# Fitting a nanobody to a β-sheet face of Prp

An exposed β-sheet offers a binder little to reach into. On the ribosomal processing cysteine protease Prp from Eubacteriales, nonpolar side chains lie among polar and charged ones, and a nanobody must cover the former without leaving the latter short of partners. All structures and binding effects here are computed, not measured.

Target: MTIIQIENDPGHYKLVAIGHAGRAEGEDGNLVCAAVSALTQTLVQFCRDRSSRIAQYNDRIGDADIYIRACTIRPDPEISGAFALVETGLRMVEKSNPGRIQIVGGESMHTE

Starting nanobody: EVQLVESGGGLVQAGGSLRLSCVASGITISKDSMAWYRQPPGNERDWVATIMNDYLTYADSVKGRFTVSRDNAKNTLYLQMNSLEPEDTATYYCWDFQEFIWGQGTLVTVSS

In silico complex, binder last:
Amino acid sequence: MTIIQIENDPGHYKLVAIGHAGRAEGEDGNLVCAAVSALTQTLVQFCRDRSSRIAQYNDRIGDADIYIRACTIRPDPEISGAFALVETGLRMVEKSNPGRIQIVGGESMHTE
Amino acid sequence: EVQLVESGGGLVQAGGSLRLSCVASGITISKDSMAWYRQPPGNERDWVATIMNDYLTYADSVKGRFTVSRDNAKNTLYLQMNSLEPEDTATYYCWDFQEFIWGQGTLVTVSS
């Protein structure tokens, strides 16, 4: 199962995706992993392309782990929009694939 | 200052067990998403296990052998490693996804 945590607060943008979605027997590849990888790696590349305006930036693309943290001095509507778009895509994948991907909620959006 | 300090590494024979500790100071980790990573000699850091909103996730190579846990009273993350294999030889690192910080690592050597 892939577990995903997303934070999209003004100036504080984070995504963590951990673990492999299980492959069903006879499945042609792993379509859930491919969808999650495309969405999350697109977000990473989007932020890398804009890293010069990000005050604190960290990312990793591993075999079974992806994370990105972008902290900006002021709220950044373009980066926030990218995180919101990717969250929307990931929630669509979650809804269609129960038990293979799960987005877990953060508690407070104001905690730093 | 914020620190993660790993301990409990050492030399162990194949089939043996070790318990690693990661003690946090300067932050409270009780609800943080946290992970164990390992770096085998001459290789990149690989993901091992994660605790996220009490959801536990493991790399395929360690499933059924390793268990992650957390003791909030001691502000400590643990990794119980059973049925150790020579391929588990690595420096083990603790990671906090809230603060985006690494520990300094603890070396585990598994001899055949």

Numbering is sequential along each chain, not by an antibody scheme. Each step mutates the parent, the best nanobody so far.

## Q98K/F100W

In CDR3, Q98 hydrogen-bonds to target K14, while F100 rests against target K14, N58, Y67, I68 and R69. The variant is predicted to engage Prp far less tightly than the parent. It has no reliable bound structure to explain why.

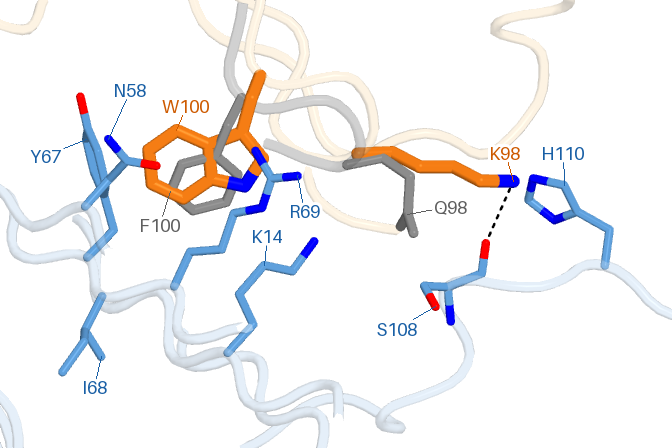
Q98K/F100W, old side chains gray and new ones orange, with target residues including K14, Y67 and R69 in blue. Each close-up shows one of several predicted models, with close polar atoms joined by dashes; a bond that most other predictions lack is treated as absent in the text.

## N53Y/Q98K

N53 in CDR2 touches target V104 and hydrogen-bonds to the neighboring G105 backbone; Q98 bonds to target K14. The modelled interaction is strengthened, and this variant becomes the parent. Y53 lies against target Q5, V104 and G105, whereas K98 only grazes Prp. The ring's broader surface may help, though the mutations are not separated.

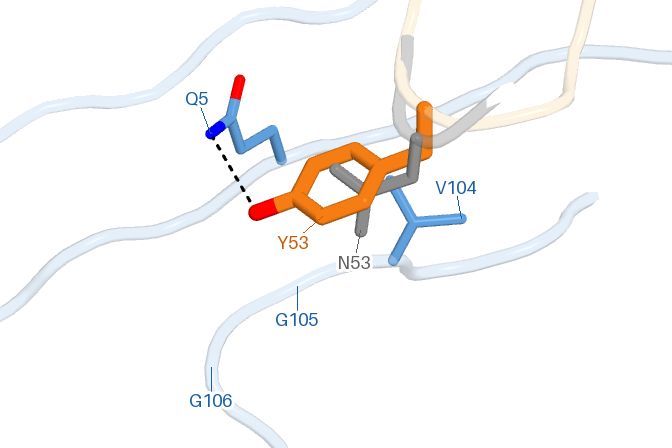
N53Y beside target Q5, V104 and G105.

## S33L

S33 in CDR1 hydrogen-bonds to target Q5. Predicted engagement intensifies, and L33 is carried forward. Leucine meets target Q5 and V16, suggesting that nonpolar coverage here outweighs the lost hydrogen bond.

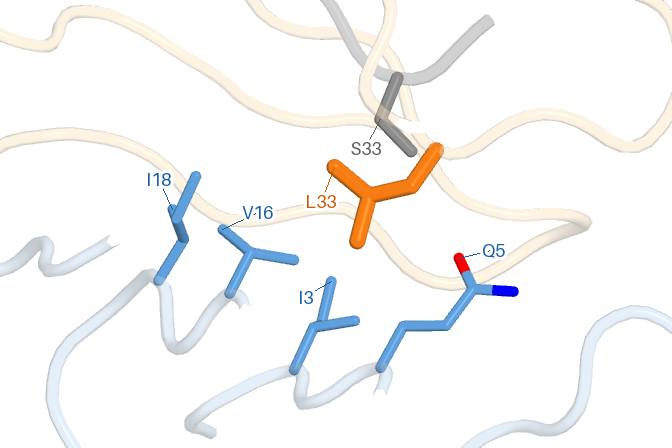
S33L with target I3, Q5, V16 and I18.

## T50S/L56V

T50 sits against target I18, and L56 scarcely reaches target I3. The pair is predicted to make a poorer binder and is dropped. Both contacts persist, so they do not explain the loss.

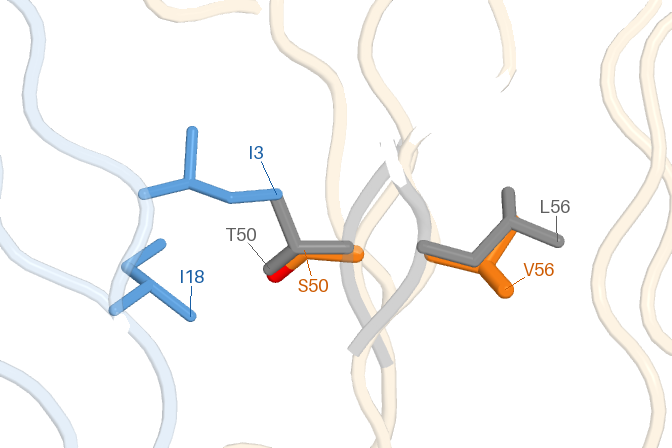
T50S/L56V near target I3 and I18.

## T50N/F100H

T50 contacts target I18, and F100 now contacts target N58, Y67 and R69. Computed binding deteriorates sharply, with no dependable docking arrangement. Both replacements are more polar, which may make them costlier to bury.

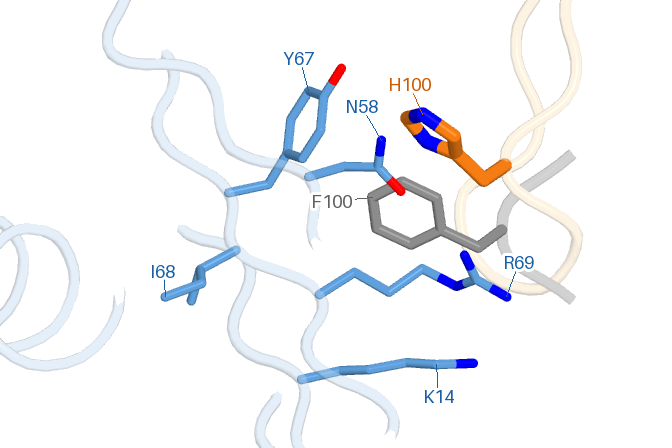
F100H with target N58, Y67 and R69.

## F100W

F100, lying against target N58, Y67 and R69, changes alone. The variant is expected to bind about as tightly as the parent, which stays. Tryptophan gains target K14 and I68 but gives up N58, apparently an even trade.

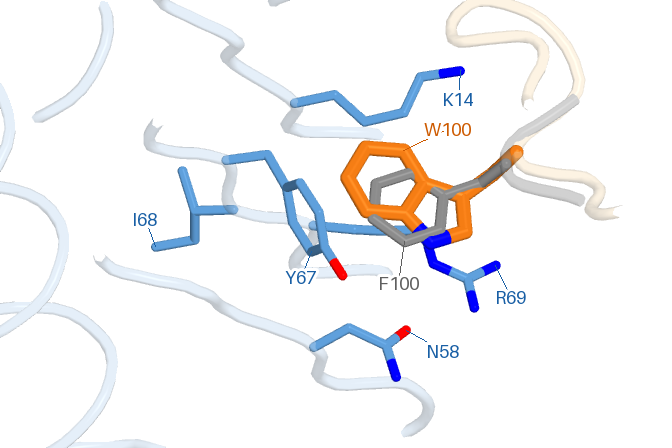
F100W among target K14, N58, Y67, I68 and R69.

## F97P/F100W

F97 spans target Q5, E7, K14, L15 and V16, with a backbone hydrogen bond to K14; F100 meets target N58, Y67 and R69. The predicted interaction is weakened. W100 still covers target Y67, but P97 keeps only target V16. Proline lacks both an aromatic ring and a backbone NH, making it the likelier cause.

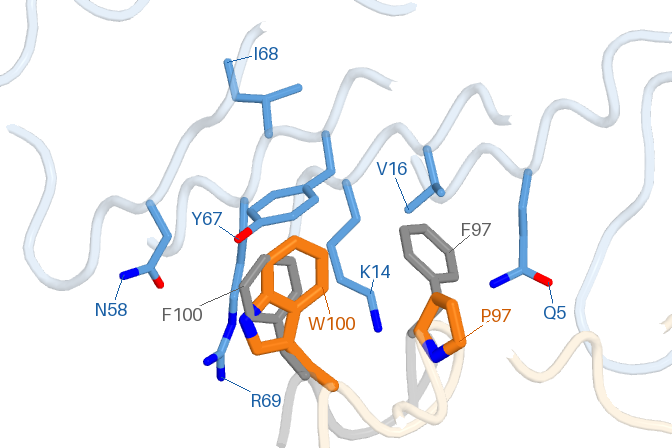
F97P/F100W with target Q5, K14, V16 and Y67.

## M52S/F100W

M52 touches target I3 and V104, and F100 touches target N58, Y67 and R69. Modelled engagement increases, and both mutations enter the parent. S52 makes little contact, while W100 meets target K14, Y67, I68 and R69. Since F100W alone is neutral, M52S appears to supply the gain, at least alongside W100. The contacts do not show why, though a smaller residue might ease crowding.

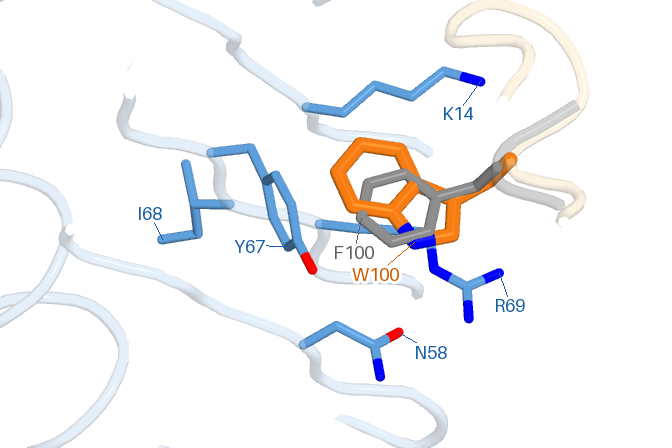
F100W against target K14, Y67, I68 and R69.

## F97L/E99Q

F97 covers target Q5, K14, L15 and V16, while E99 only brushes target K14. The result is predicted to be a much poorer binder. L97 keeps the backbone bond to target K14 but otherwise meets only V16, and Q99 stays peripheral. Losing the ring's broad surface is the likelier cost.

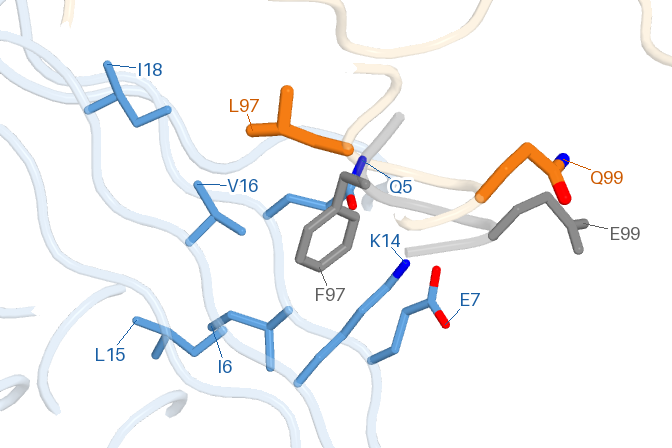
F97L/E99Q with target Q5, K14, L15 and V16.

## T50P/Y55F

T50 meets target I18; Y55 covers target M1, I3, Q102 and V104 and hydrogen-bonds to Q102. Computed binding deteriorates. P50 adds target I3, F55 retains only target M1 and I3, and binder Y37 loses its packing with target R60 and D65. Proline may distort the backbone, but its effect is not isolated.

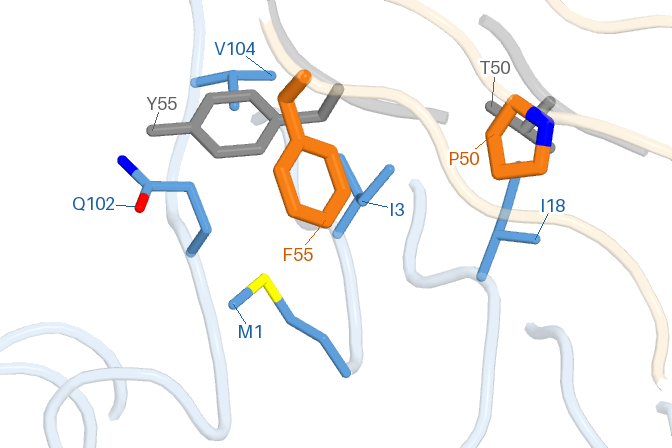
T50P/Y55F with target M1, I3, I18 and Q102.

## F97M

The F97 ring lies across target Q5, K14, L15 and V16. With methionine, the nanobody is predicted to hold Prp less tightly. M97 reaches the same residues, but the backbone bond to target K14 disappears, as does the bond from binder Y55 to target Q102. A flexible chain probably fits this surface less well than a flat ring.

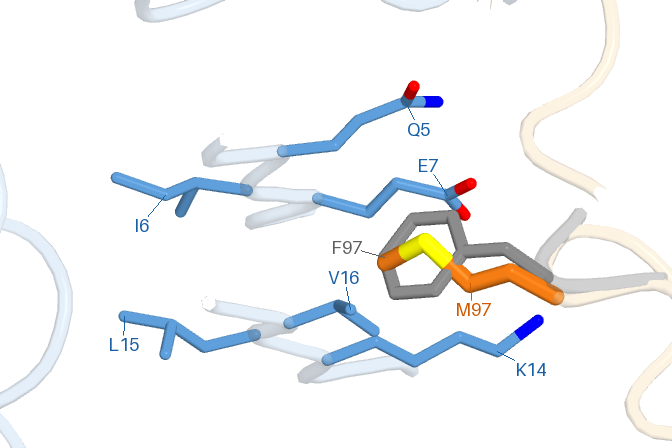
F97M beside target Q5, K14, L15 and V16.

## S52T/Y55F

S52 hardly meets target I3 and V104, while Y55 hydrogen-bonds to target Q102. The modelled interaction is roughly preserved, and the parent stays. T52 contacts target I3, and F55 keeps all the tyrosine's packing partners without that bond. The ring therefore seems to matter more than its hydroxyl.

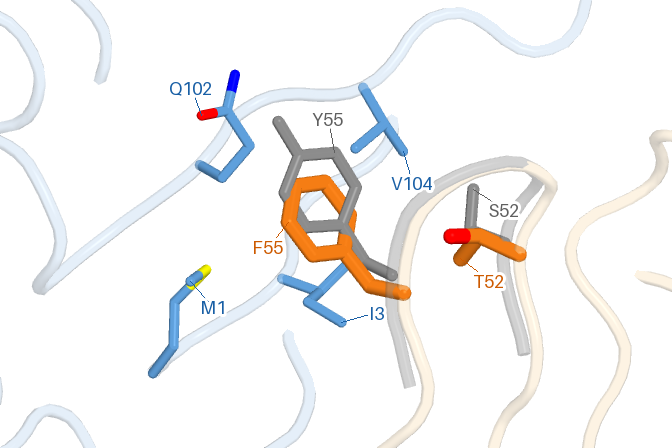
S52T/Y55F near target M1, I3, Q102 and V104.

## L33W/K98I

L33 rests on target Q5 and V16, and K98 now has a backbone hydrogen bond to target K14. Predicted engagement falls steeply, and no credible complex emerges. Tryptophan may be too bulky, or β-branched isoleucine may disturb CDR3.

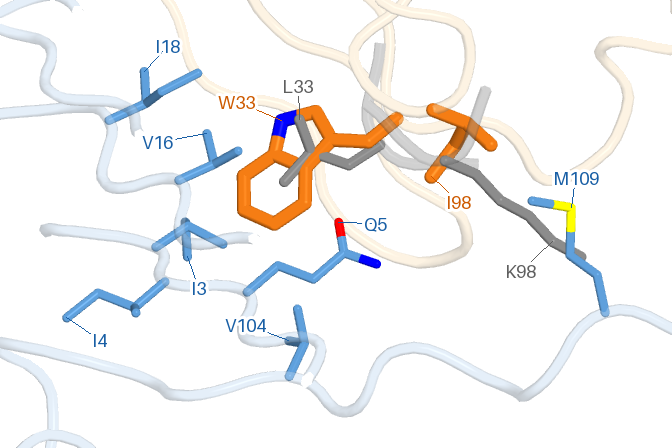
L33W/K98I with target I3, Q5 and V16.

## S52F/W100Q

S52 skims target I3 and V104; W100 covers target K14, Y67, I68 and R69. The pair is predicted to give a far poorer binder, whose placement on Prp is uncertain. Crowding at binder position 52 and loss of the ring at 100 are both plausible causes.

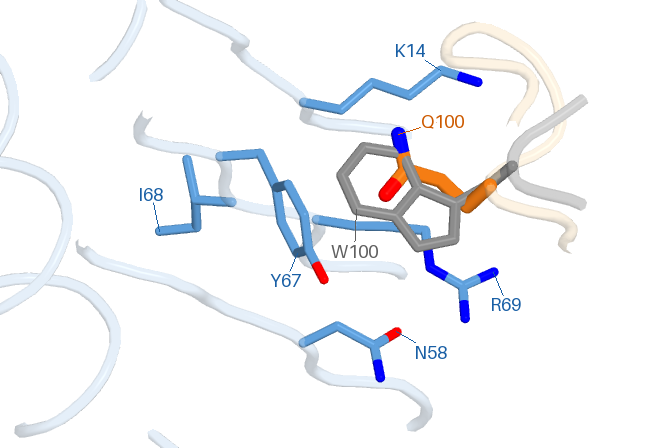
W100Q, laid onto the parent's pose, with target K14, Y67 and R69.

## T57V

T57 touches target I3 and I18. Computed binding remains comparable, and the parent is retained. The similarly shaped valine keeps only target I3, suggesting that neither the hydroxyl nor this I18 contact is essential.

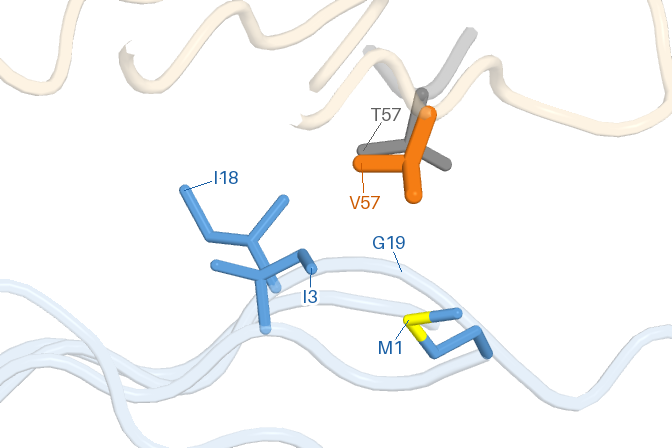
T57V near target I3 and I18.

## T50Y/E99L

T50 abuts target I18, and E99 grazes target K14. The variant is expected to bind far less tightly. Y50 reaches target I3, V16 and I18, while L99 remains marginal. However, binder Y37 loses target R60, and binder F97 loses its backbone bond to target K14. The large ring may gain its contacts by displacing others.

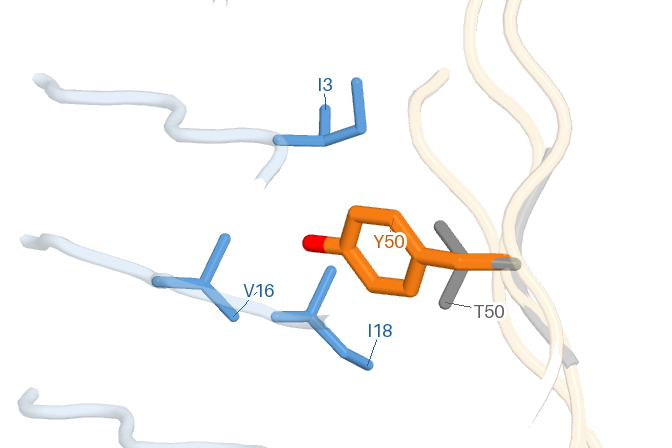
T50Y with target I3, V16 and I18.

## W95V

W95 in CDR3 bridges target V16 and Y67. The predicted interaction is greatly weakened. V95 makes no lasting contact, and binder F97 shifts from target K14 toward I18 and Y67. Valine probably leaves a gap around which the loop rearranges.

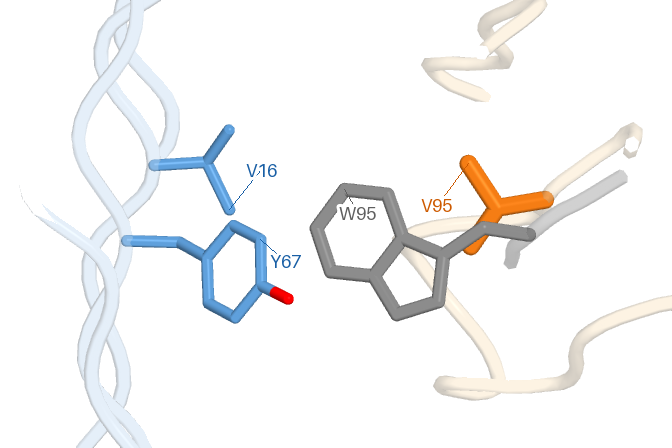
W95V beside target V16 and Y67.

## L33M/E99D

L33 contacts target Q5 and V16, while E99 scarcely meets target K14. Modelled engagement wanes. M33 keeps leucine's partners and adds target I3, and D99 stays peripheral, so the contacts leave this loss unexplained.

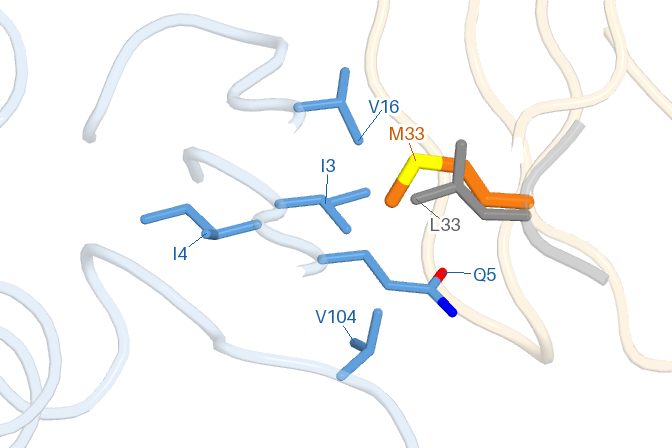
L33M with target I3, Q5 and V16.

## The design with S33L/M52S/N53Y/Q98K/F100W

This combination is the best overall. It is predicted to bind far better than the starting nanobody, through a confidently modelled interface.

Final nanobody: EVQLVESGGGLVQAGGSLRLSCVASGITISKDLMAWYRQPPGNERDWVATISYDYLTYADSVKGRFTVSRDNAKNTLYLQMNSLEPEDTATYYCWDFKEWIWGQGTLVTVSS

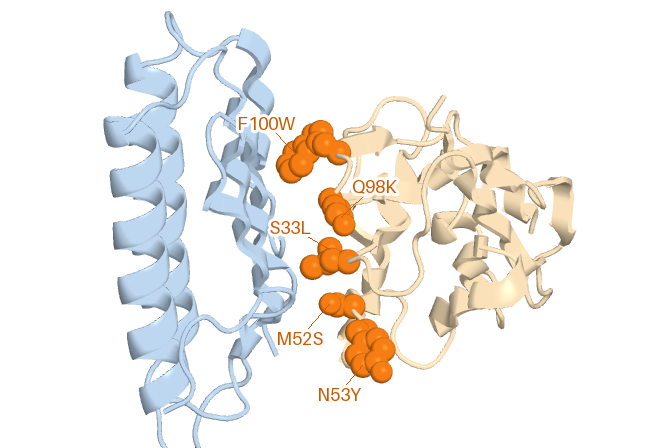
The whole final complex, target pale blue and binder pale orange, with mutated side chains as orange spheres.

## What Prp wants from a binder

The predictions favor an aromatic CDR3 over target K14, V16 and Y67: tryptophan at binder position 95, phenylalanine at 97, and either at 100. Framework Y37, R45 and W47, never mutated here, extend the interface across target I18, R60 and D65.

Elsewhere on the binder, they favor leucine at 33 against target Q5 and V16, threonine at 50 against target I18, a small residue at 52, and a ring at 55 over target M1 and I3. Binder Y53 and K98 are supported only as a pair, and position 57 accepts threonine or valine.

They disfavor removing the CDR3 rings and, on the evidence of paired mutations, placing large aromatics at binder positions 33, 50 or 52. Touching more of this sheet does not by itself improve predicted binding, so a new side chain should also be judged by what happens to its neighbors' contacts.